# Design review: a minibinder against an archaeal K Homology domain

The target was a K Homology domain-containing protein from Candidatus Altarchaeales, possibly a single domain of it.

Target sequence: MLPICNICAKTKVLCASCETKLKNEEISELDVKIAQMMYDFGKGEFGFEKAVDVGDFVVVLTQKEDIGKIIGPGGENLRKMEESVGTHIKIMGASSAEEMIYTLIFPANIVSTSRLYLADGRVIKKITINKNDVDKLKMDLHSIKKIVSNLLHTDVEIVVG

Starting minibinder, 63 residues: QPPYELEVFVKSKAEVRQFAKDNGFTIVAVEDDPDDPDFAIVIFRDSAGQLYPLNVKKKYLAQ

Predicted structure:
């Protein structure tokens, strides 16, 4: 399933509903661009939930069973998308927010988890990473935080301890 | 070659196999992670021969 309707992806022209999602920032121009390319690959038979640009690369969140179709044999679809987008694209398979955070911070060790109860009634899960593991991260902490806030839609704070 | 690293969580041997089946991958190797003894690296290959490594906790592969 694509974040825009199949007709919009096929015709490259957004309907009123998809235009409204774009204006309300429910989807981004990046999401539209990737959806249109992905429609060309699969005619709507597979898709993605959302993409985020963290500067050095783009992350695309999709269902685990769609990853191979998005990438294409020998990476041909992924390569075409990277050429059009102008940067490297990483494909993330959807799972629980905690499991996805685990893959993002690998190989860092989690020192502790706790819950913070905020005055407005929100509960934030706080995940503390071992201070000595920060240099081992495969991407900088800012990028990890951006992926968590934009793609995972969870009340989690990652800190160093 | 690393531009094809996967960001996927799997928590059992059965999930690793299902992930491979769903994506048209074959599992061609399971190697020890040289930097972390608690982890293994599962190597997938697609129909065109491209390799995709995935880090998995060894305890999940015992299931």

The site included the target's K64–I71 helical stretch, its G72–G75 loop, its K90–G93 strand and a helix bearing E99, Y102 and T103. The binder's N-terminal loop ran along that strand, its first helix met target K64–G68, and its own strands reached target G74 and F106. All structures and binding changes described here were computed, with nothing measured in the lab.

Each candidate was built on the template, meaning the best design up to that point. Substituted residues always belong to the binder, and their contact partners to the target.

## E5R/A62Q

Loop residue E5 grazed target K90, while A62 in the second helix had no stable contact. Predicted binding came out better than the starting design's, and this candidate became the template. Neither new residue held a contact. Binder V8 gained packing against target I67 and binder E7 lost a backbone hydrogen bond to target I91, which left the gain unexplained.

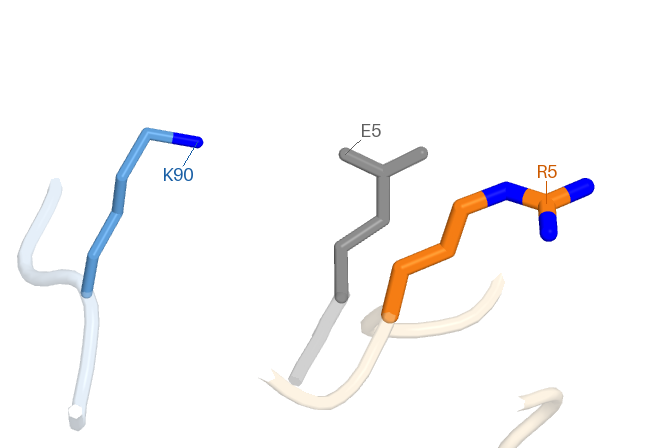
E5R beside target K90, with the old side chain gray, the new one orange and target residues blue. In every panel, a dashed line is a polar contact in that particular model; the discussion ignores those that don't recur across predictions.

## K11R/Y60D

Loop residue K11 formed a salt bridge with target E99, and Y60 in the second helix had no lasting partner. The change seemed to hurt predicted binding badly. R11 kept the bridge, but binder D46 and Q50 lost target G74, and binder K57 lost target Y102. Neither substitution obviously accounted for these losses.

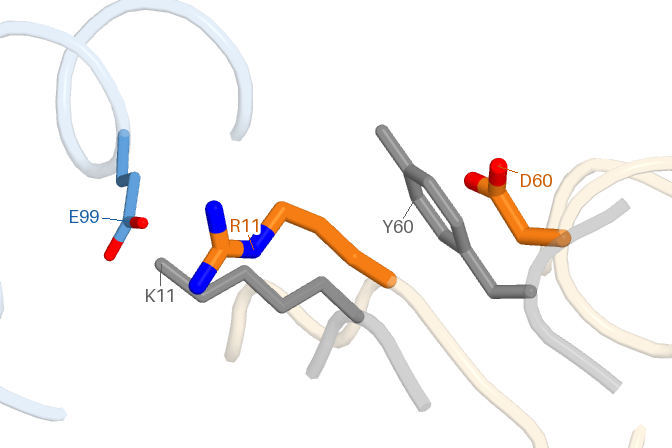
K11R/Y60D with target E99.

## E7Q/K11Y/N55W

Loop residue E7 formed salt bridges with target K90 and K138, lay against M92 and paired its backbone with G93. K11 bridged to target E99, and N55 in the third strand touched target F106. With these substitutions, the binder was predicted to rank far below the template. No reliable pose emerged, perhaps because the salt bridges at both loop positions were removed together.

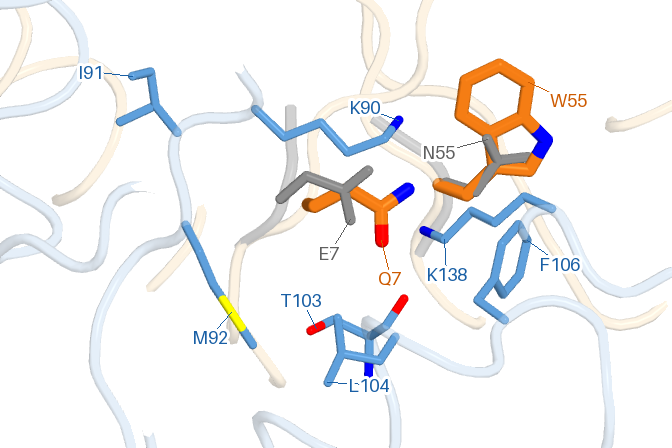
E7Q/N55W overlaid on the template's pose, near target K90, M92, F106 and K138.

## Y4E/E7H/F19Y

Loop residue Y4 contacted target I71 and L78 and hydrogen-bonded to the I91 backbone. E7 held its salt bridges, and F19 in the first helix rested on target I67. In terms of modelled binding, this was a large step backward. The pose was uncertain, though a charge beside hydrophobic I71 and L78 was a plausible liability.

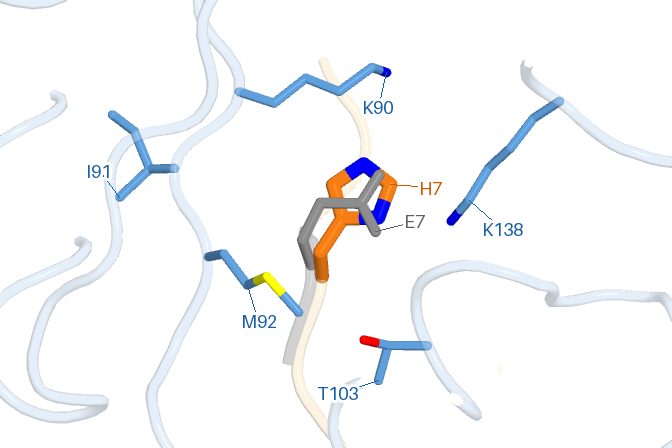
E7H overlaid on the template's pose, near target K90, M92 and K138.

## E7I/D22R/N23I

E7 paired with the target lysines. In the first helix, D22 touched target E65, and N23 hydrogen-bonded to the backbone of target K64, I67 and G68. If these substitutions were made, binding would be expected to suffer. I7 packed against target V59, K90, M92 and T103, and R22 kept the E65 contact, but I23 only brushed its old partners. Isoleucine's side chain cannot hydrogen-bond, so the loss at position 23 may have outweighed the new packing.

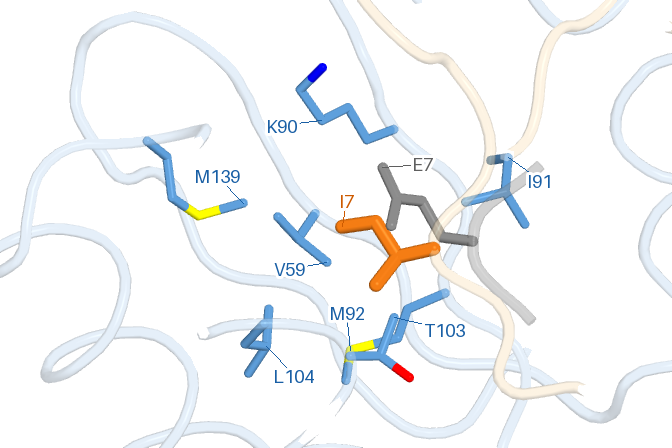
E7I among target V59, K90, M92 and T103.

## E7A/Y52D

E7 bridged to target K90 and K138, while Y52 in the third strand covered target I71 and hydrogen-bonded to the G75 backbone. Once both were replaced, binding was expected to drop sharply. The binder could not be placed with confidence, possibly because both shorter side chains fell short of their partners.

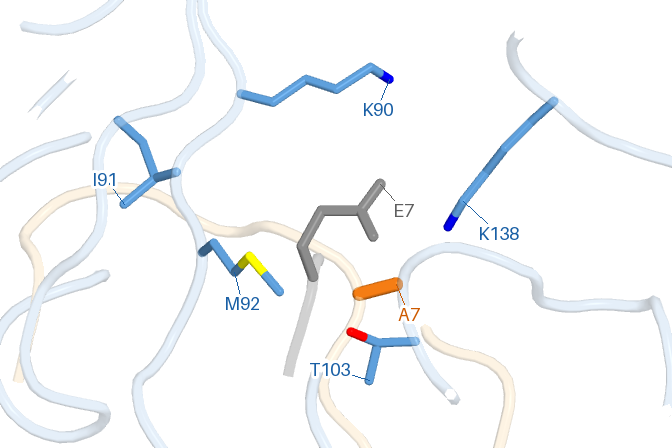
E7A overlaid on the template's pose, near target K90, M92 and K138.

## V8A/S47A/Y52I

Loop residue V8 touched target K64 and I67, loop residue S47 skimmed target P73, and Y52 engaged target I71 and G75. The computed result was far worse than the template's, with no dependable pose. Reduced hydrophobic surface and the missing tyrosine hydroxyl could both have contributed.

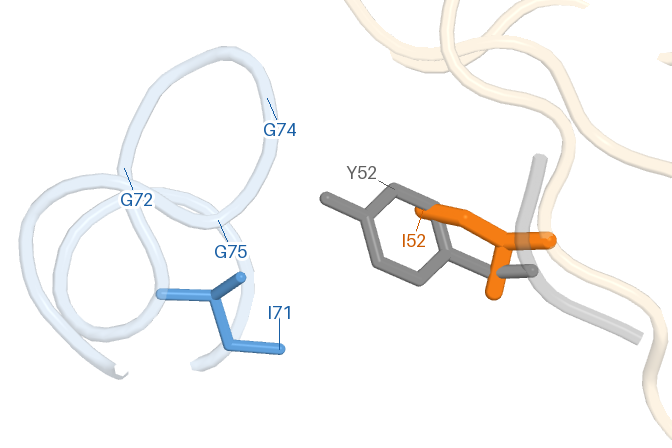
Y52I overlaid on the template's pose, near target I71 and G75.

## E7T/F9Q/N23T

Loop residue F9 nestled against target E99, Y102 and T103, its backbone hydrogen-bonded to target K64. E7 and N23 supplied their salt bridges and hydrogen bonds. The change appeared to do severe harm to predicted binding. No pose was trustworthy, and with three anchors altered together, none could be singled out.

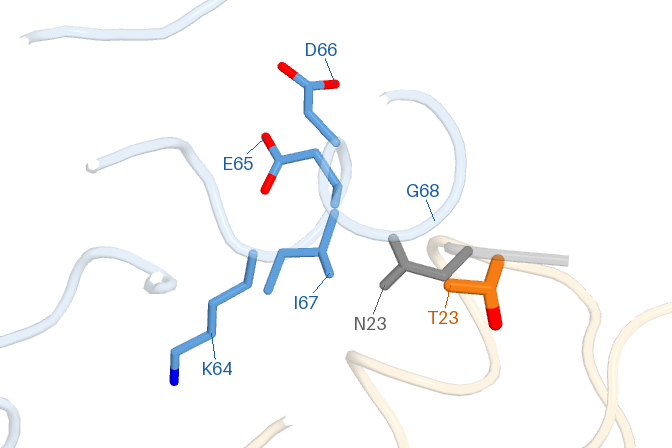
N23T overlaid on the template's pose, beside target K64–G68.

## V8L/F9N

V8 lay against target K64 and I67, and F9 against the target's E99–T103 stretch. With V8L/F9N, the modelled binder ranked far beneath the template and had no settled pose. A small amide probably could not replace the phenyl ring, although the larger leucine may also have crowded the loop.

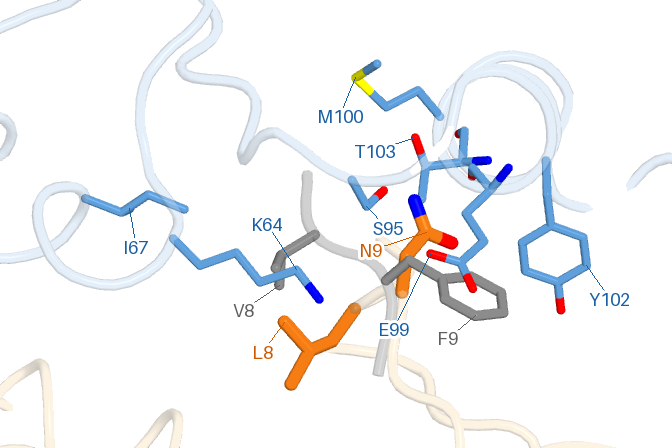
V8L/F9N overlaid on the template's pose, near target K64, I67, E99 and Y102.

## Y4W/E15W

Y4 contacted target I71, L78 and I91, while E15 in the first helix just reached target K64. For predicted binding, the pair was a major setback. The pose was unresolved, so poor accommodation of the bulky indoles remained only a guess.

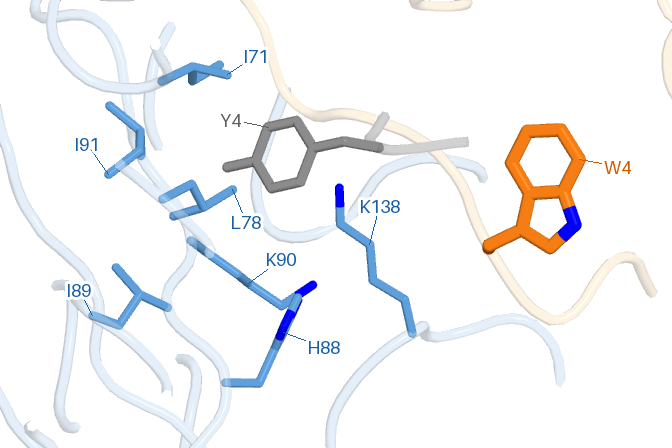
Y4W overlaid on the template's pose, near target I71, L78 and I91.

## F9D/K57R

F9 contacted target E99, Y102 and T103, and K57 in the third strand also touched Y102. Were these substitutions made, binding would be badly compromised, according to the prediction. D9 kept its backbone hydrogen bond but lost Y102 and T103 and sat close to the negatively charged E99, while R57 held no contact. Charge repulsion and lost packing were the likely costs.

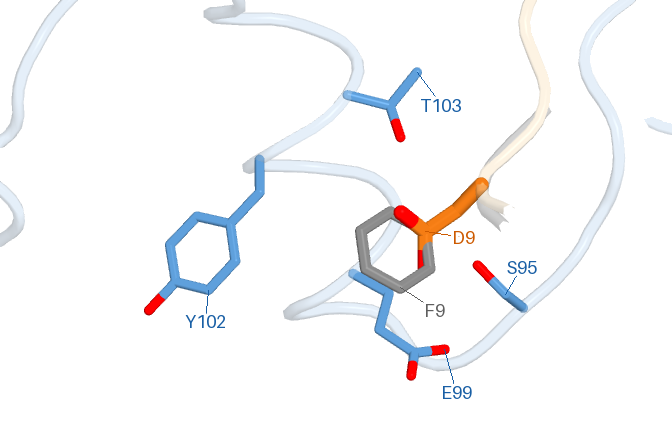
F9D facing target E99, Y102 and T103.

## Y4F/N55L

Y4 combined packing with a hydrogen bond to target I91, and N55 rested on target F106. With both made less polar, binding was expected to fall steeply. No convincing pose was found. The lost hydroxyl may have mattered, but its effect could not be separated from that of N55L.

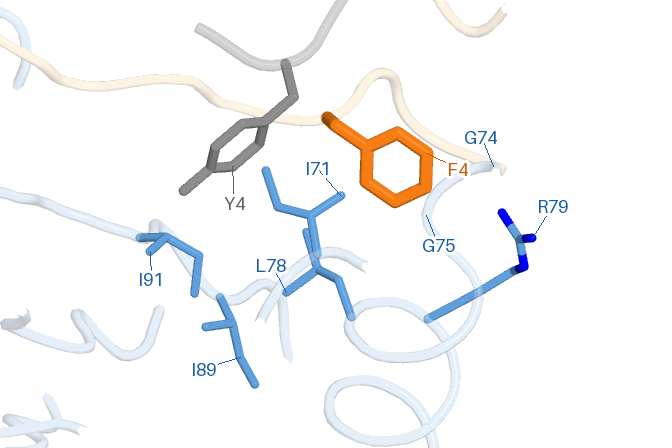
Y4F with target I71, L78 and I91.

## Q1S/E7Y/F25W

Terminal Q1 had no stable partner, E7 bridged to target K90 and K138, and loop residue F25 touched target G68. Computed binding was better, and this candidate became the template, carrying E5R/A62Q with it.

Y7 packed against target K90, M92, T103 and M139 and paired its backbone with both I91 and G93. W25 reached target I71 as well as G68, while S1 only grazed target H88. Broader aromatic packing, particularly against the methionines, plausibly more than repaid the lost salt bridges, although no substitution was tested alone.

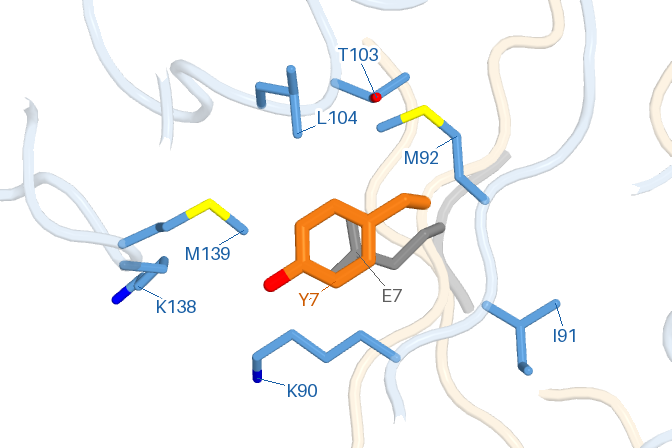
E7Y among target K90, M92, T103 and M139.

## E15N/N23Y

E15 brushed target K64, and N23 hydrogen-bonded to the backbone of target K64, I67 and G68. The change seemed very damaging in the prediction, which gave no reliable pose. A bulky tyrosine probably could not reproduce the compact amide's close bonding to the helix.

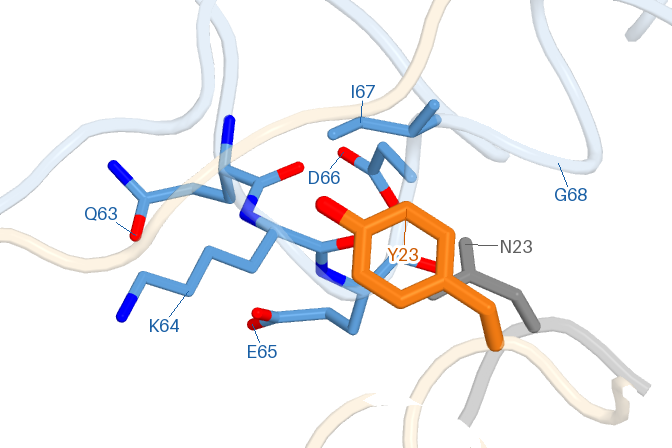
N23Y overlaid on the template's pose, beside target Q63–G68.

## R5A/F19D

In this template, R5 lay against target K138, and F19 against target K64 and I67. With R5A/F19D, the binder was predicted to trail the template by a wide margin, and its placement was uncertain. Putting a carboxylate where a ring had covered I67 was a likely cause.

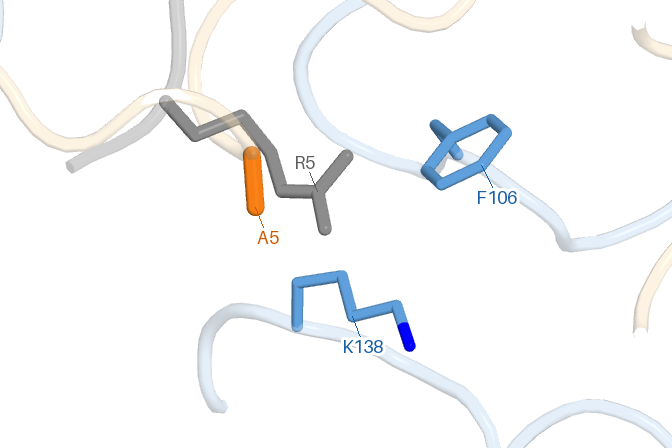
R5A overlaid on the template's pose, with target F106 and K138.

## L6W/Y7Q/F19D

Loop residue L6 lightly touched target I67, I71 and I91, Y7 covered the patch around target M92, and F19 met target K64 and I67. In computed binding, this was a long step back, without a credible pose. F19D was again suspect, but losing the Y7 ring or adding bulk at position 6 could also have contributed.

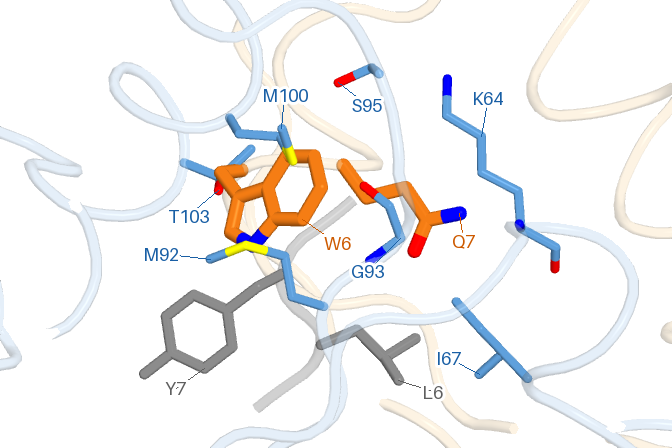
L6W/Y7Q overlaid on the template's pose, near target I67, M92 and T103.

## W25Q/D33V

W25 spanned target G68 and I71, and loop residue D33 skimmed target F106. If both were replaced, binding would be expected to weaken greatly. V33 gained packing on F106, but Q25 scarcely reached I71, and contacts shifted at binder Y4, R5 and F19. Losing the aromatic cover over target G68 probably dominated.

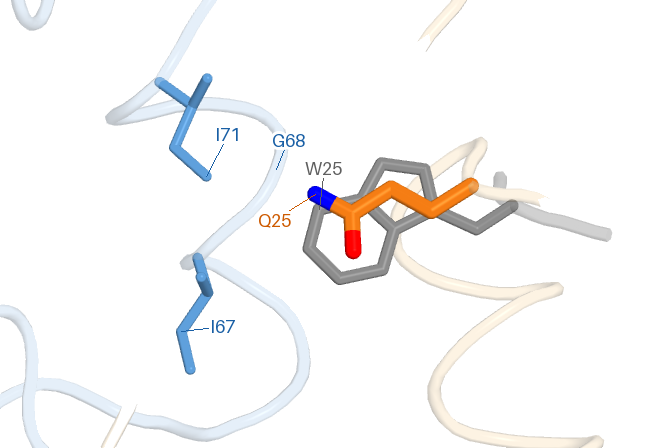
W25Q with target I67, G68 and I71.

## D46M/S47T

D46 in the second strand touched target P73 and hydrogen-bonded to the G74 backbone, while S47 grazed P73. Once this pair was introduced, predicted binding decreased markedly. M46 contacted target I71 instead, and T47 held no contact. New packing by binder Y7 and K57 did not compensate, suggesting that the glycine-rich target loop needed a hydrogen-bond acceptor.

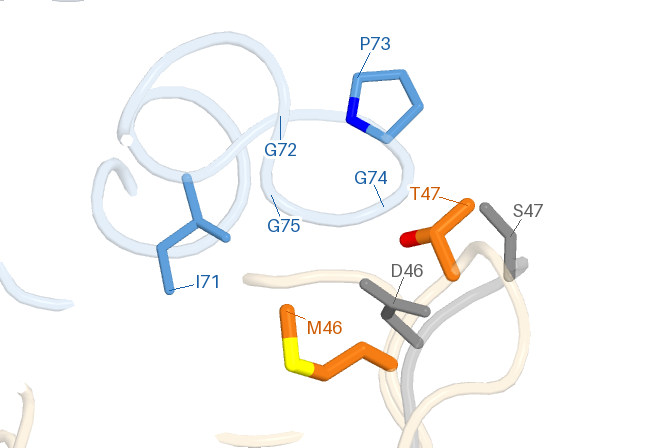
D46M/S47T beside target I71–G75.

## Y7V/F9A

Y7 contacted target K90, M92, T103 and M139, and F9 contacted target E99, Y102 and T103. The predicted outcome was far worse than the template's. Both positions kept their backbone hydrogen bonds, but V7 lost T103 and M139, and A9 lost all its packing. Backbone bonding alone was apparently not enough.

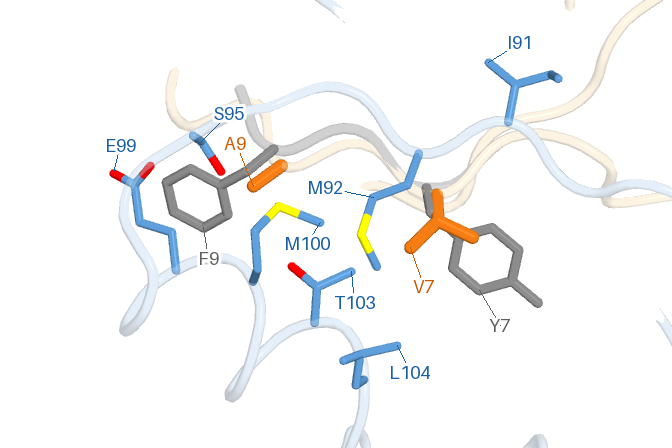
Y7V/F9A with target M92, E99 and T103.

## Final design and what the target wants

The best design carried Q1S/E5R/E7Y/F25W/A62Q. It was predicted to bind far better than the starting design, with a confidently modelled interface.

Final sequence: SPPYRLYVFVKSKAEVRQFAKDNGWTIVAVEDDPDDPDFAIVIFRDSAGQLYPLNVKKKYLQQ

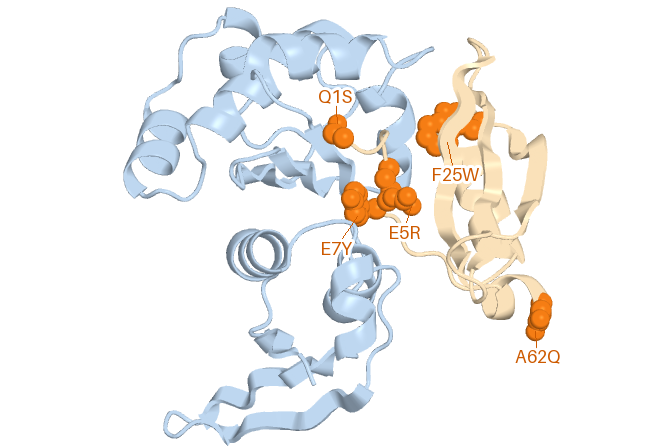
The final complex, with the target pale blue, the binder pale orange and side chains that differ from the start as orange spheres.

Because every candidate combined substitutions, preferences at single positions remained inferences. The predictions favored a binder loop paired with the backbone of target I91 and G93, with large aromatic side chains at position 7, against target M92 and M139, and position 9, against target Y102 and T103. They also favored rings at binder Y4, F19, W25 and Y52, covering target L78, I67, G68 and I71. Small polar side chains suited the target's exposed backbone, with binder N23 at target K64–G68 and binder D46 at target G74, while binder K11 complemented target E99.

The predictions disfavored candidates that put acids in place of the interface aromatics, especially beside target E99, shrank the rings at positions 9 or 25, or traded the hydrogen bonds of binder N23 and D46 for hydrophobic bulk.